Researcher: A phenylalanine on a helix of the target, an SCP2 domain-containing protein, sits cupped by hydrophobic side chains from an antibody Fv. Numbering runs sequentially along each chain.

The target is: MFWSVTTGSYLKLNPTEAVKDPSIFKVARLFKILEGAMQDDKDNLIEKVRGIYCFKVKNSEGKEGMWIINAKTGRGSVVYNGKEKPDVTFIMKDEDVVDLISGKLNPQKAFFQGKIKIQGNMGLALKLTELQKRASTRIEELKAKL

The starting Fv is: VH: QVQLQESGPGLVKPSETLSLTCTVSGFSISSYFLHWVRQAPGKGLEWLGVIVKNGVTYYNTPFTSRLTISVDTSKNQFSLKLSSVTAADTAVYYCARQDDEAFDHWGQGTLVTVSS VL: EIVLTQSPDFQSVTPKEKVTITCRASQSVSNYLHWYQQKPDQSPKLLIKHASTPVSGIPSRFSGSGSGTDFTLTINSLEAEDAATYYCQQELFIMITFGQGTKLEIK

Here is the predicted structure of the unmutated complex.
């Protein structure tokens, strides 16, 4: 399915708009917070991780979204439907990613139950906890400014 | 009431296969992650491996070529086979159940001695 | 492999004293660290899960703390029955590891 808006067609022939809007996924806000955390990084997160992560998520309506998280070069980035080649890919349900990052879902149990499917560099998969820790710290920093 | 009980021969000859069975009661074996852990005399705990849903297994790296964990749901049992044993495999062997994240129930352990 | 290093290896302690046992992980394990007690000739018994959550039925003198790489098990007023070996265990992901153990004996 290509990502284009076709003029002159039914609006119902425009499925790419639903896929173009990441706000239909619960994880979208979480990934924005993670990007801020990477780019504001006081702990050299990029140097500790040095990996490019892909998250492929499916929401409760069956819609699929993909994020590329570059924690390898520069100050880091989070790009919805990004084109960078990932070192590791996580395939999960939208709500399970939220539960994983919030600590409600144990990573090992989720993997053993098939809630996390991992393709690529398993060593980098272990470093996801560094990303989670920094994102949690960022959330607390944002709360303190309010 | 949740119970786990190890059984099998207490003496195994070098180069042979160590074979143990864990019989469980009070829960469905197919609903939990089930582990084997051993402890050499006077030493610490060593994780061997796990069997998870659909019969998938994961083994500690030193044991990947020698260890087989399997399950028989009809008997509510799971088993360990460790091939090509040496004296270094002498240990108390425990089966254990994993609840949410920790080993909440353990068998009483069975000593297996590898000796000629 | 995530290595867990406990301190001390052995400690002889007087009843009613406070005992502190540490566990250091070679990389962050978040709060996926558990503590077990093993009395002589017995199976391990789960004491503390997720670094700081006591399991039901454990005496209130036992507490756990820490996150990331540094963890502590504390026995606030040691009792004679607490003579045992204590293990930390991580379950961050697929591979499980235990600390080498800390043996407590009563003076």
């Amino acid at each position: 399915m290509f990502w284009s808006v076709t003029t002159g067609s039914y609006l119902k022939l425009n499925p790419t708009e639903a896929v173009k809007d990441p706000s239909i996924f619960k994880v979208a806000r979480l990934f924005k917070i993670l990007e801020g955390a990477m780019q504001d990084d006081k702990d050299n997160l990029i140097e500790k991780v040095r990996g490019i992560y892909c998250f492929k998520v499916k929401n409760s309506e069956g819609k699929e979204g993909m994020w590329i998280i570059n924690a390898k070069t520069g100050r880091g980035s989070v790009v919805y439907n990004g084109k960078e080649k990932p070192d590791v890919t996580f395939i999960m349900k939208d709500e399970d990613v939220v539960d994983l990052i919030s600590g409600k879902l144990n990573p090992q149990k989720a993997f053993f139950q098939g809630k996390i499917k991992i393709q690529g560099n398993m060593g980098l998969a272990l470093k996801l906890t560094e990303l989670q820790k920094r994102a949690s710290t960022r959330i607390e920093e944002l709360k303190a400014k309010l | 009431q949740v119970q786990l009980q190890e059984s099998g021969p207490g003496l195994v000859k070098p180069s042979e296969t160590l074979s143990l069975t864990c019989t469980v009661s009070g829960f469905s074996i197919s609903s939990y992650f089930l582990h084997w852990v051993r402890q050499a005399p006077g030493k610490g705990l060593e994780w061997l491996g796990v069997i998870v849903k659909n019969g998938v297994t994961y083994y500690n790296t030193p044991f990947t070529s020698r260890l087989t964990i399997s399950v028989d749901t009809s008997k509510n049992q799971f088993s360990l086979k460790l091939s090509s044993v040496t004296a270094a495999d002498t240990a108390v062997y425990y089966c254990a159940r994993q609840d949410d994240e920790a080993f909440d129930h353990w068998g009483q352990g069975t000593l297996v001695t590898v000796s000629s | 492999e995530i290595v867990l290093t406990q301190s001390p290896d052995f400690q002889s302690v007087t009843p009613k004293e406070k005992v502190t046992i540490t566990c250091r992980a070679s990389q962050s394990v978040s709060n996926y660290l558990h503590w077990y007690q093993q009395k002589p000739d017995q199976s391990p018994k789960l004491l503390i899960k997720h670094a700081s959550t006591p399991v039901s039925g454990i005496p209130s003198r036992f507490s756990g703390s820490g996150s990331g790489t540094d963890f502590t098990l504390t026995i606030n007023s040691l009792e004679a029955e607490d003579a045992a070996t204590y293990y930390c265990q991580q379950e961050l992901f697929i591979m499980i590891t235990f600390g080498q153990g800390t043996k407590l004996e009563i003076k």

Modeller: Every structure and outcome here is a computed prediction, and none comes from an assay. That residue is target Phe112, beside Phe111. Nearby, the target offers polar Asn106, Gln108 and Lys109, and another helical stretch bearing Leu126 and Thr129. Each design is compared with the parent sequence, the best so far.

Researcher: Heavy-chain Gln98 hydrogen-bonds to target Gln108, and heavy-chain Glu101 rests against target Asn106. With p.Gln98Glu and p.Glu101Asp, both in CDR-H3, is binding tighter or looser?

Modeller: Looser, the prediction says. No reliable pose emerges, so contacts cannot explain the loss or assign it to either swap.

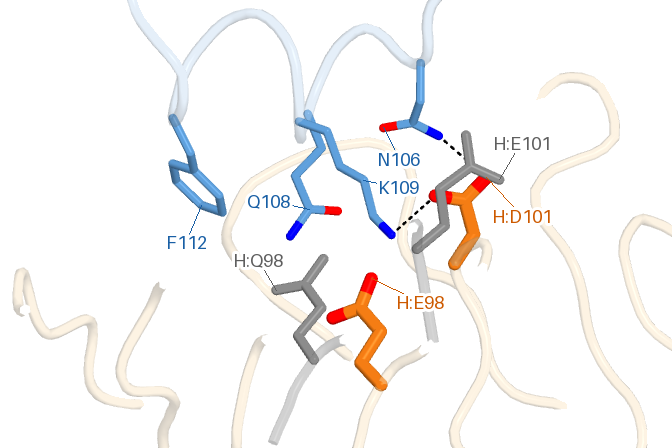
Heavy-chain p.Gln98Glu and p.Glu101Asp, with old side chains gray, new ones orange, and target Asn106, Gln108, Lys109 and Phe112 blue. The close-ups each come from a single predicted structure, whose polar contacts are dashed; only those that persist from model to model count as bonds in the text.

Researcher: Heavy-chain Phe33 in CDR-H1 touches target Phe112. Light-chain Phe93 in CDR-L3 nestles among target Pro107, Phe111, Ile118, Met122 and Leu126, its backbone hydrogen-bonding to Gln108. What do p.Phe33Ile and p.Phe93Arg do to the strength of the complex?

Modeller: They are predicted to weaken it. The geometry is uncertain, but burying arginine's charge in that hydrophobic patch is plausibly costly.

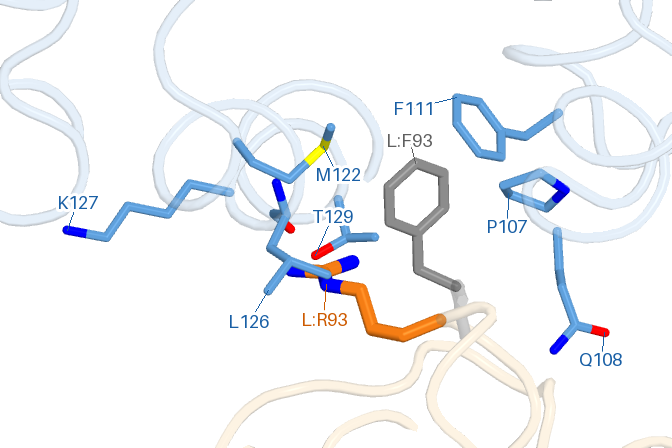
Light-chain p.Phe93Arg overlaid on the parent pose, near target Pro107, Phe111, Met122 and Leu126.

Researcher: Heavy-chain Asp99 only grazes target Lys109. What does p.Asp99Ser do to binding, alongside light-chain p.Phe93Asp in the hydrophobic patch?

Modeller: The pair weakens computed binding and gives no dependable structure. A carboxylate probably loses its water there without gaining a partner.

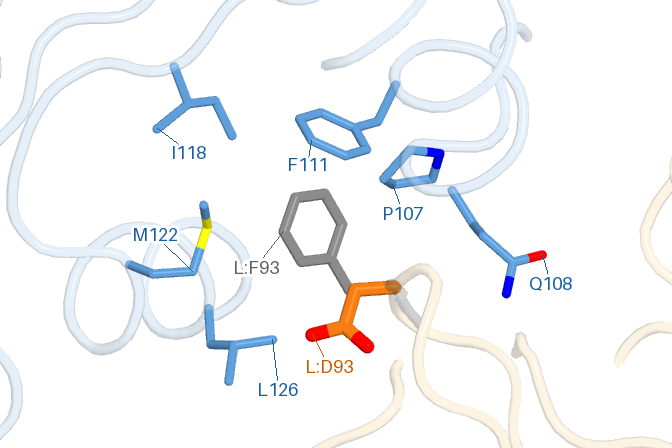
Light-chain p.Phe93Asp overlaid on the parent pose, near target Phe111, Ile118, Met122 and Leu126.

Researcher: Heavy-chain Val56 in CDR-H2 has no lasting target contact, while heavy-chain Glu101 leans on target Asn106. Your call on p.Val56Arg with p.Glu101Asp: keep, cut or indifferent?

Modeller: Keep; predicted binding improves greatly, and both enter the parent sequence. Asp101 still touches target Asn106, now hydrogen-bonds to it, and forms a salt bridge with target Lys109. The shorter acid seems better placed, though Arg56 may contribute despite making no steady contact. In hindsight, p.Gln98Glu looks the likelier problem in the first design.

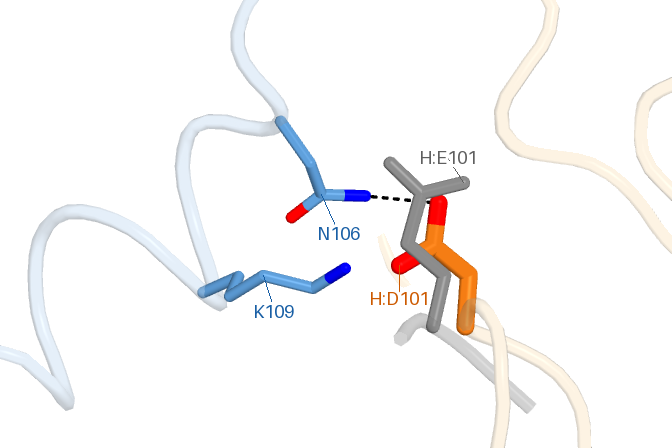
Heavy-chain p.Glu101Asp with target Asn106 and Lys109.

Researcher: Heavy-chain Val50 touches target Phe112, and light-chain Phe93 still occupies its patch. Are p.Val50Ile and p.Phe93Tyr bad news?

Modeller: Yes, very bad news for modelled binding, with no trustworthy pose. Both add bulk, so crowding or a buried hydroxyl could be responsible.

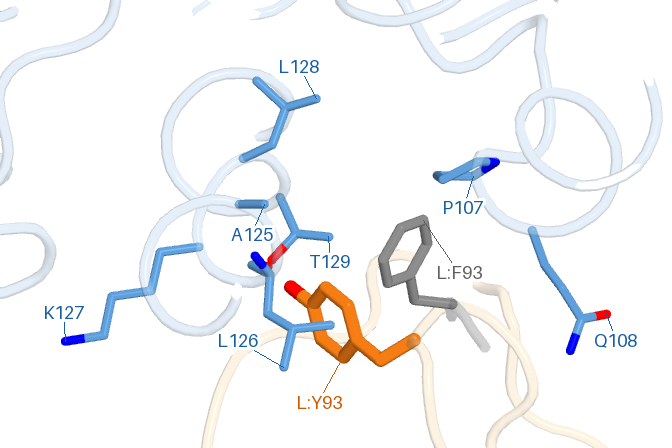
Light-chain p.Phe93Tyr overlaid on the parent pose, near target Pro107, Gln108 and Leu126.

Researcher: Heavy-chain Phe33 now meets target Lys109 and Phe112. Light-chain Tyr32 in CDR-L1 covers target Asn106 and Pro107 and hydrogen-bonds to the Leu105 backbone. Tighter or looser with p.Phe33Val and p.Tyr32Gln?

Modeller: Far looser, by prediction. The arrangement is unresolved, but losing both rings presumably removes useful packing surface.

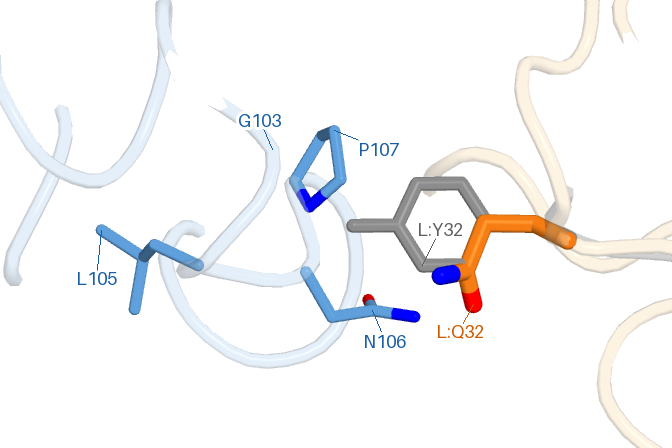
Light-chain p.Tyr32Gln overlaid on the parent pose, near target Leu105, Asn106 and Pro107.

Researcher: Light-chain Ser28 touches target Thr129 and hydrogen-bonds to it through its own backbone; light-chain Glu91 hydrogen-bonds to target Asn106. How do p.Ser28Arg and p.Glu91Asn affect the complex?

Modeller: They strengthen it greatly in the model and join the parent sequence. Arg28 keeps the backbone bond and stretches along target Thr129, Glu130 and Lys133, despite the lysine's like charge. Asn91 bonds to target Gln108 instead. Either gain might outweigh the packing lost by heavy-chain Phe33, Val50 and Asp101.

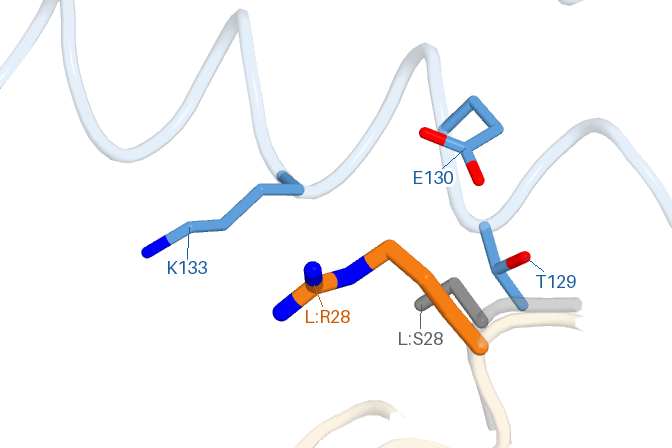
Light-chain p.Ser28Arg with target Thr129, Glu130 and Lys133.

Researcher: With that arginine along the helix, and light-chain Tyr32 over target Asn106 and Pro107, what do light-chain p.Arg28Ser and p.Tyr32Asn do to binding?

Modeller: They sharply weaken predicted binding. Ser28 only touches target Thr129, and Asn32 trades the ring's packing for a hydrogen bond to target Asn106. Some heavy-chain packing returns, but heavy-chain Asp101 loses its bond to that asparagine. Reduced light-chain coverage is a likely cause.

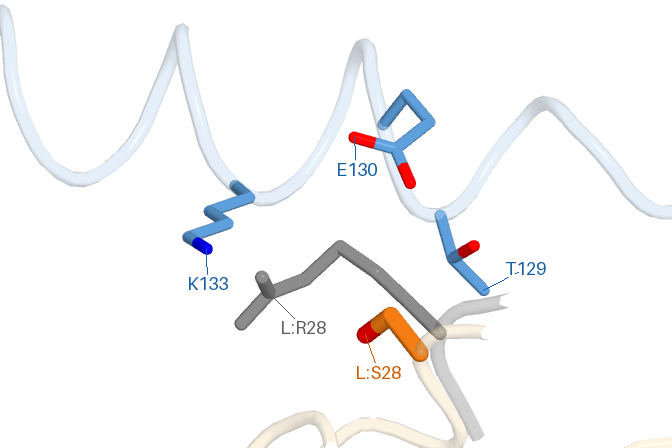
Light-chain p.Arg28Ser with target Thr129, Glu130 and Lys133.

Researcher: Heavy-chain Phe33 contacts target Phe112, and heavy-chain Asp101 engages target Asn106 and Lys109. Keep or cut p.Phe33Val with p.Asp101Arg?

Modeller: Cut; computed binding is much worse. No pose is convincing, but arginine would replace a salt bridge with probable repulsion from target Lys109.

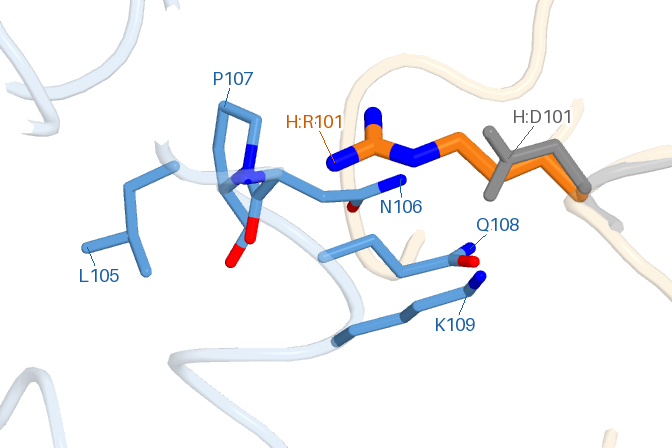
Heavy-chain p.Asp101Arg overlaid on the parent pose, near target Asn106 and Lys109.

Researcher: Heavy-chain Tyr58 in CDR-H2 lies against target Phe111 and Phe112, and light-chain Tyr32 against target Asn106 and Pro107. Do p.Tyr58Phe and p.Tyr32Asn hurt?

Modeller: Yes, predicted binding suffers badly. Phe58 retains its partners, Asn32 hydrogen-bonds to target Asn106, and light-chain Leu92 gains a backbone bond to target Gln108. The missing light-chain ring is the likelier cause, though this design does not isolate it.

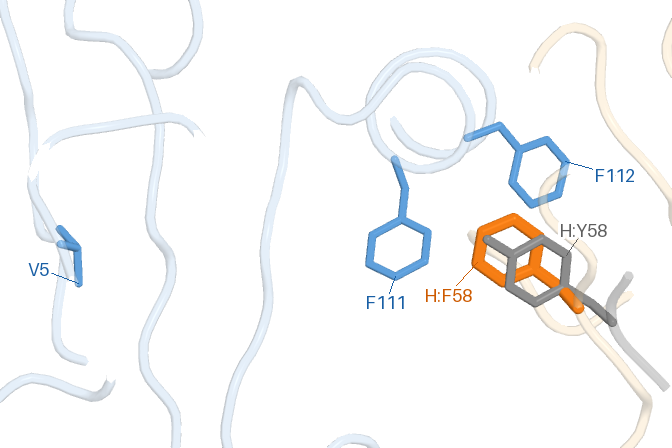
Heavy-chain p.Tyr58Phe with target Val5, Phe111 and Phe112.

Researcher: Light-chain Phe93 spans the hydrophobic patch, and neighbouring Ile94 touches target Phe111 and Phe112. Does the design with p.Phe93Thr and p.Ile94Ala hold more tightly or more loosely?

Modeller: Much more loosely, as modelled. Ala94 still reaches both rings. Thr93 keeps the backbone bond to target Gln108 but, within the patch, touches only Leu126. Light-chain Arg28 also loses its backbone bond. Despite new contacts nearby, the smaller side chains probably underfill the site.

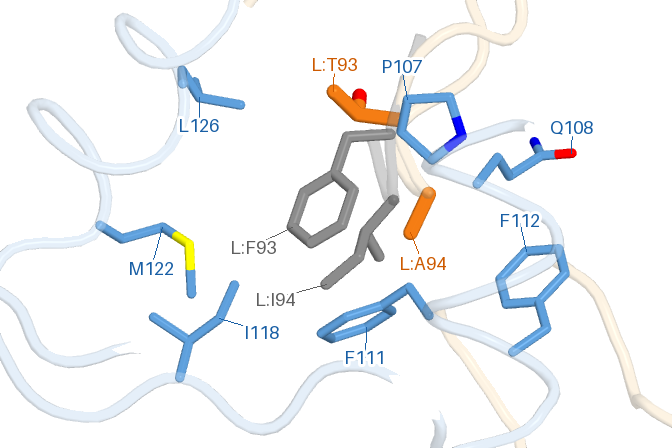
Light-chain p.Phe93Thr and p.Ile94Ala with target Gln108, Phe111, Phe112 and Leu126.

Researcher: Heavy-chain p.Phe33Asn replaces a ring beside target Phe112, and light-chain p.Phe93Leu replaces the one in the patch. What happens to the complex?

Modeller: It is predicted to strengthen, and the parent sequence takes both. Asn33 merely brushes target Phe112. Leu93 gives up target Ile118 and Met122 but retains Pro107, Phe111, Leu126 and the Gln108 bond. That glutamine gains packing from light-chain Asn91 and a backbone-to-backbone bond with light-chain Leu92. CDR-L3 may settle more closely, although neither swap can take sole credit.

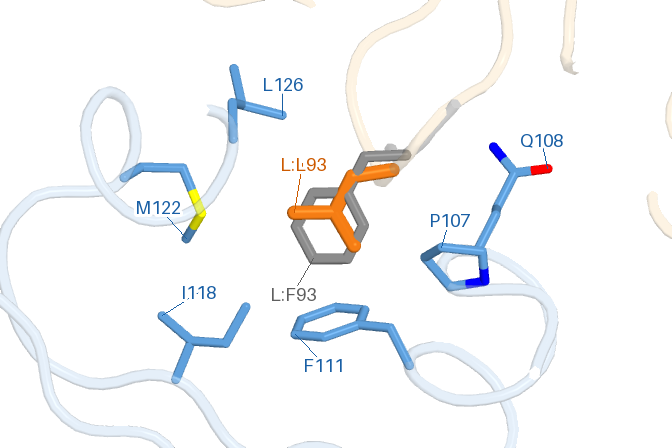
Light-chain p.Phe93Leu with target Pro107, Gln108, Phe111 and Leu126.

Researcher: Light-chain Asn91 touches and hydrogen-bonds to target Gln108, while light-chain Ile94 rests on target Phe111. What do p.Asn91Met and p.Ile94Gly do to binding?

Modeller: They are expected to weaken it severely, and the pose is unsettled. Methionine lacks the bonding amide, while glycine removes a hydrophobic side chain and may loosen the loop.

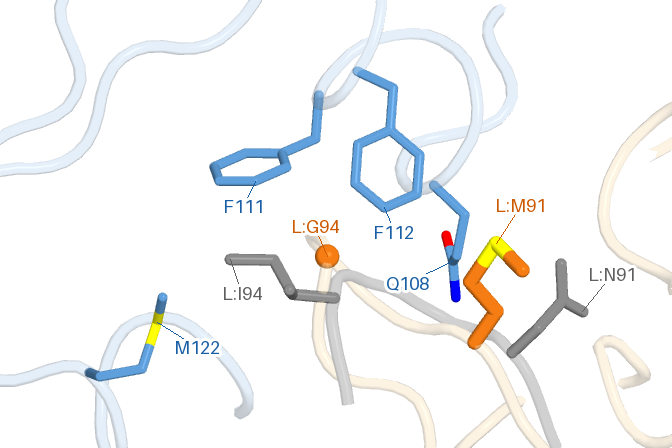
Light-chain p.Asn91Met and p.Ile94Gly with target Gln108, Phe111, Phe112 and Met122.

Researcher: Heavy-chain Asn54 in CDR-H2 hydrogen-bonds to the target's Phe112 backbone, and light-chain Asn91 to target Gln108. Your call on p.Asn54Val with p.Asn91Leu?

Modeller: Cut; predicted binding falls steeply. There is no firm structure, but neither replacement side chain can hydrogen-bond, which could explain it.

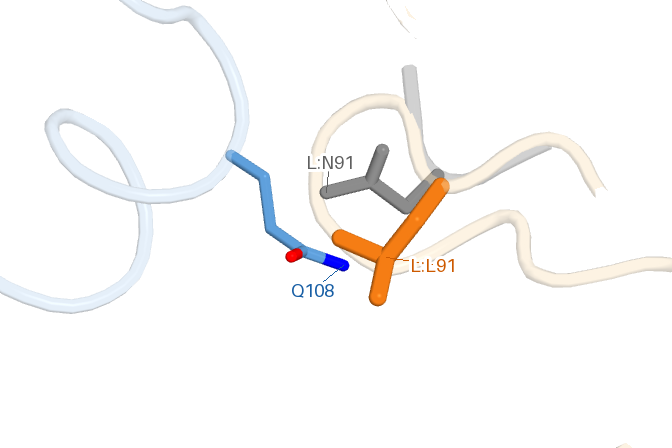
Light-chain p.Asn91Leu overlaid on the parent pose, near target Gln108.

Researcher: Light-chain Arg28 lines target Thr129, Glu130 and Lys133, and light-chain Tyr32 covers target Asn106 and Pro107. Are p.Arg28Lys and p.Tyr32Asn bad news?

Modeller: Yes, computed binding is far worse, with no reliable geometry. Lysine preserves the charge, and every design lacking Tyr32 fares poorly, so I suspect the ring, though it never changes alone.

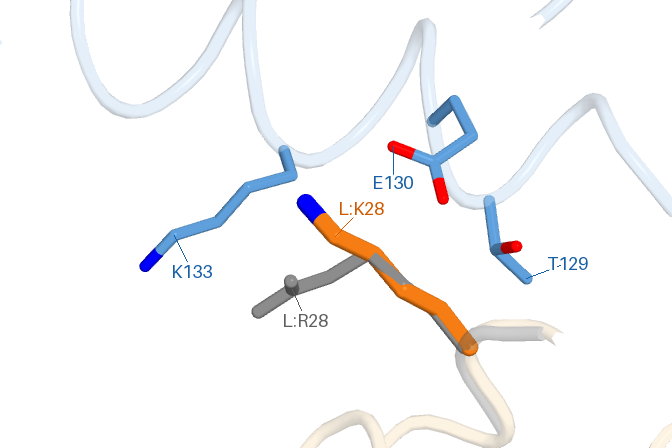
Light-chain p.Arg28Lys overlaid on the parent pose, near target Thr129, Glu130 and Lys133.

Researcher: Light-chain p.Arg28Asn and p.Asn91Leu replace that same arginine and the amide bonded to target Gln108. Tighter or looser?

Modeller: Far looser in the prediction. Without a credible pose, I can only infer that shorter reach and a missing hydrogen bond are costly.

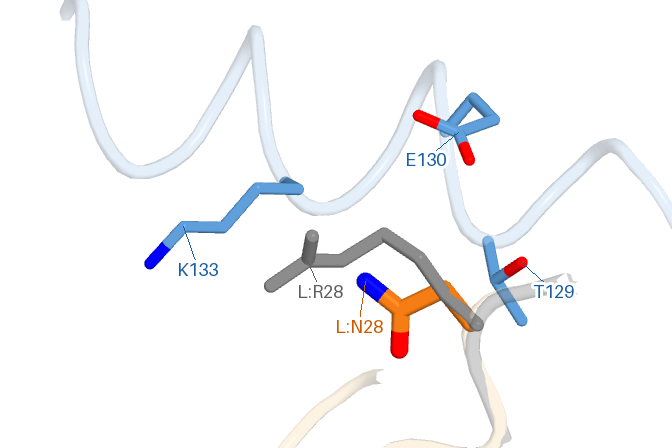
Light-chain p.Arg28Asn overlaid on the parent pose, near target Thr129, Glu130 and Lys133.

Researcher: Which design ranks highest overall?

Modeller: The one carrying heavy-chain p.Phe33Asn, p.Val56Arg and p.Glu101Asp with light-chain p.Ser28Arg, p.Glu91Asn and p.Phe93Leu. Its interface is confidently modelled, and its predicted binding is far better than the starting Fv's.

Its sequence is: VH: QVQLQESGPGLVKPSETLSLTCTVSGFSISSYNLHWVRQAPGKGLEWLGVIVKNGRTYYNTPFTSRLTISVDTSKNQFSLKLSSVTAADTAVYYCARQDDDAFDHWGQGTLVTVSS VL: EIVLTQSPDFQSVTPKEKVTITCRASQRVSNYLHWYQQKPDQSPKLLIKHASTPVSGIPSRFSGSGSGTDFTLTINSLEAEDAATYYCQQNLLIMITFGQGTKLEIK

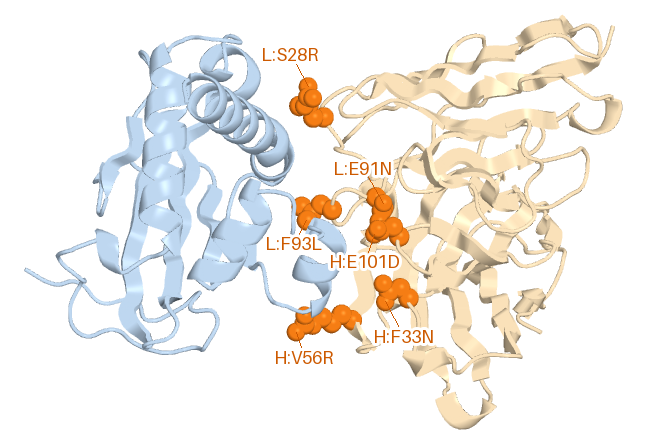
The whole final complex, with the target pale blue, the binder pale orange, and side chains differing from the start as orange spheres.

Researcher: What does this target want from a binder?

Modeller: The swaps come in pairs, so individual preferences are inferred. The predictions favor hydrophobic cover for target Phe111 and Phe112, shared among heavy-chain Val52 and Tyr58 and light-chain Ile94. In the final model, heavy-chain Asn54 and Arg56 also hydrogen-bond to the target's Phe112 backbone.

For target Asn106, Gln108 and Lys109, they favor short acids at heavy-chain 100 and 101 and neutral amides at heavy-chain 98 and light-chain 91. Elsewhere on the light chain, they favor leucine at 93 in the hydrophobic patch, tyrosine at 32 over target Pro107, and arginine at 28 along the target helix bearing Thr129.

They argue against a positive charge at heavy-chain 101 and, on the light chain, against charged or hydroxyl-bearing residues at 93, hydrophobic ones at 91, and shrinking 32 or 94.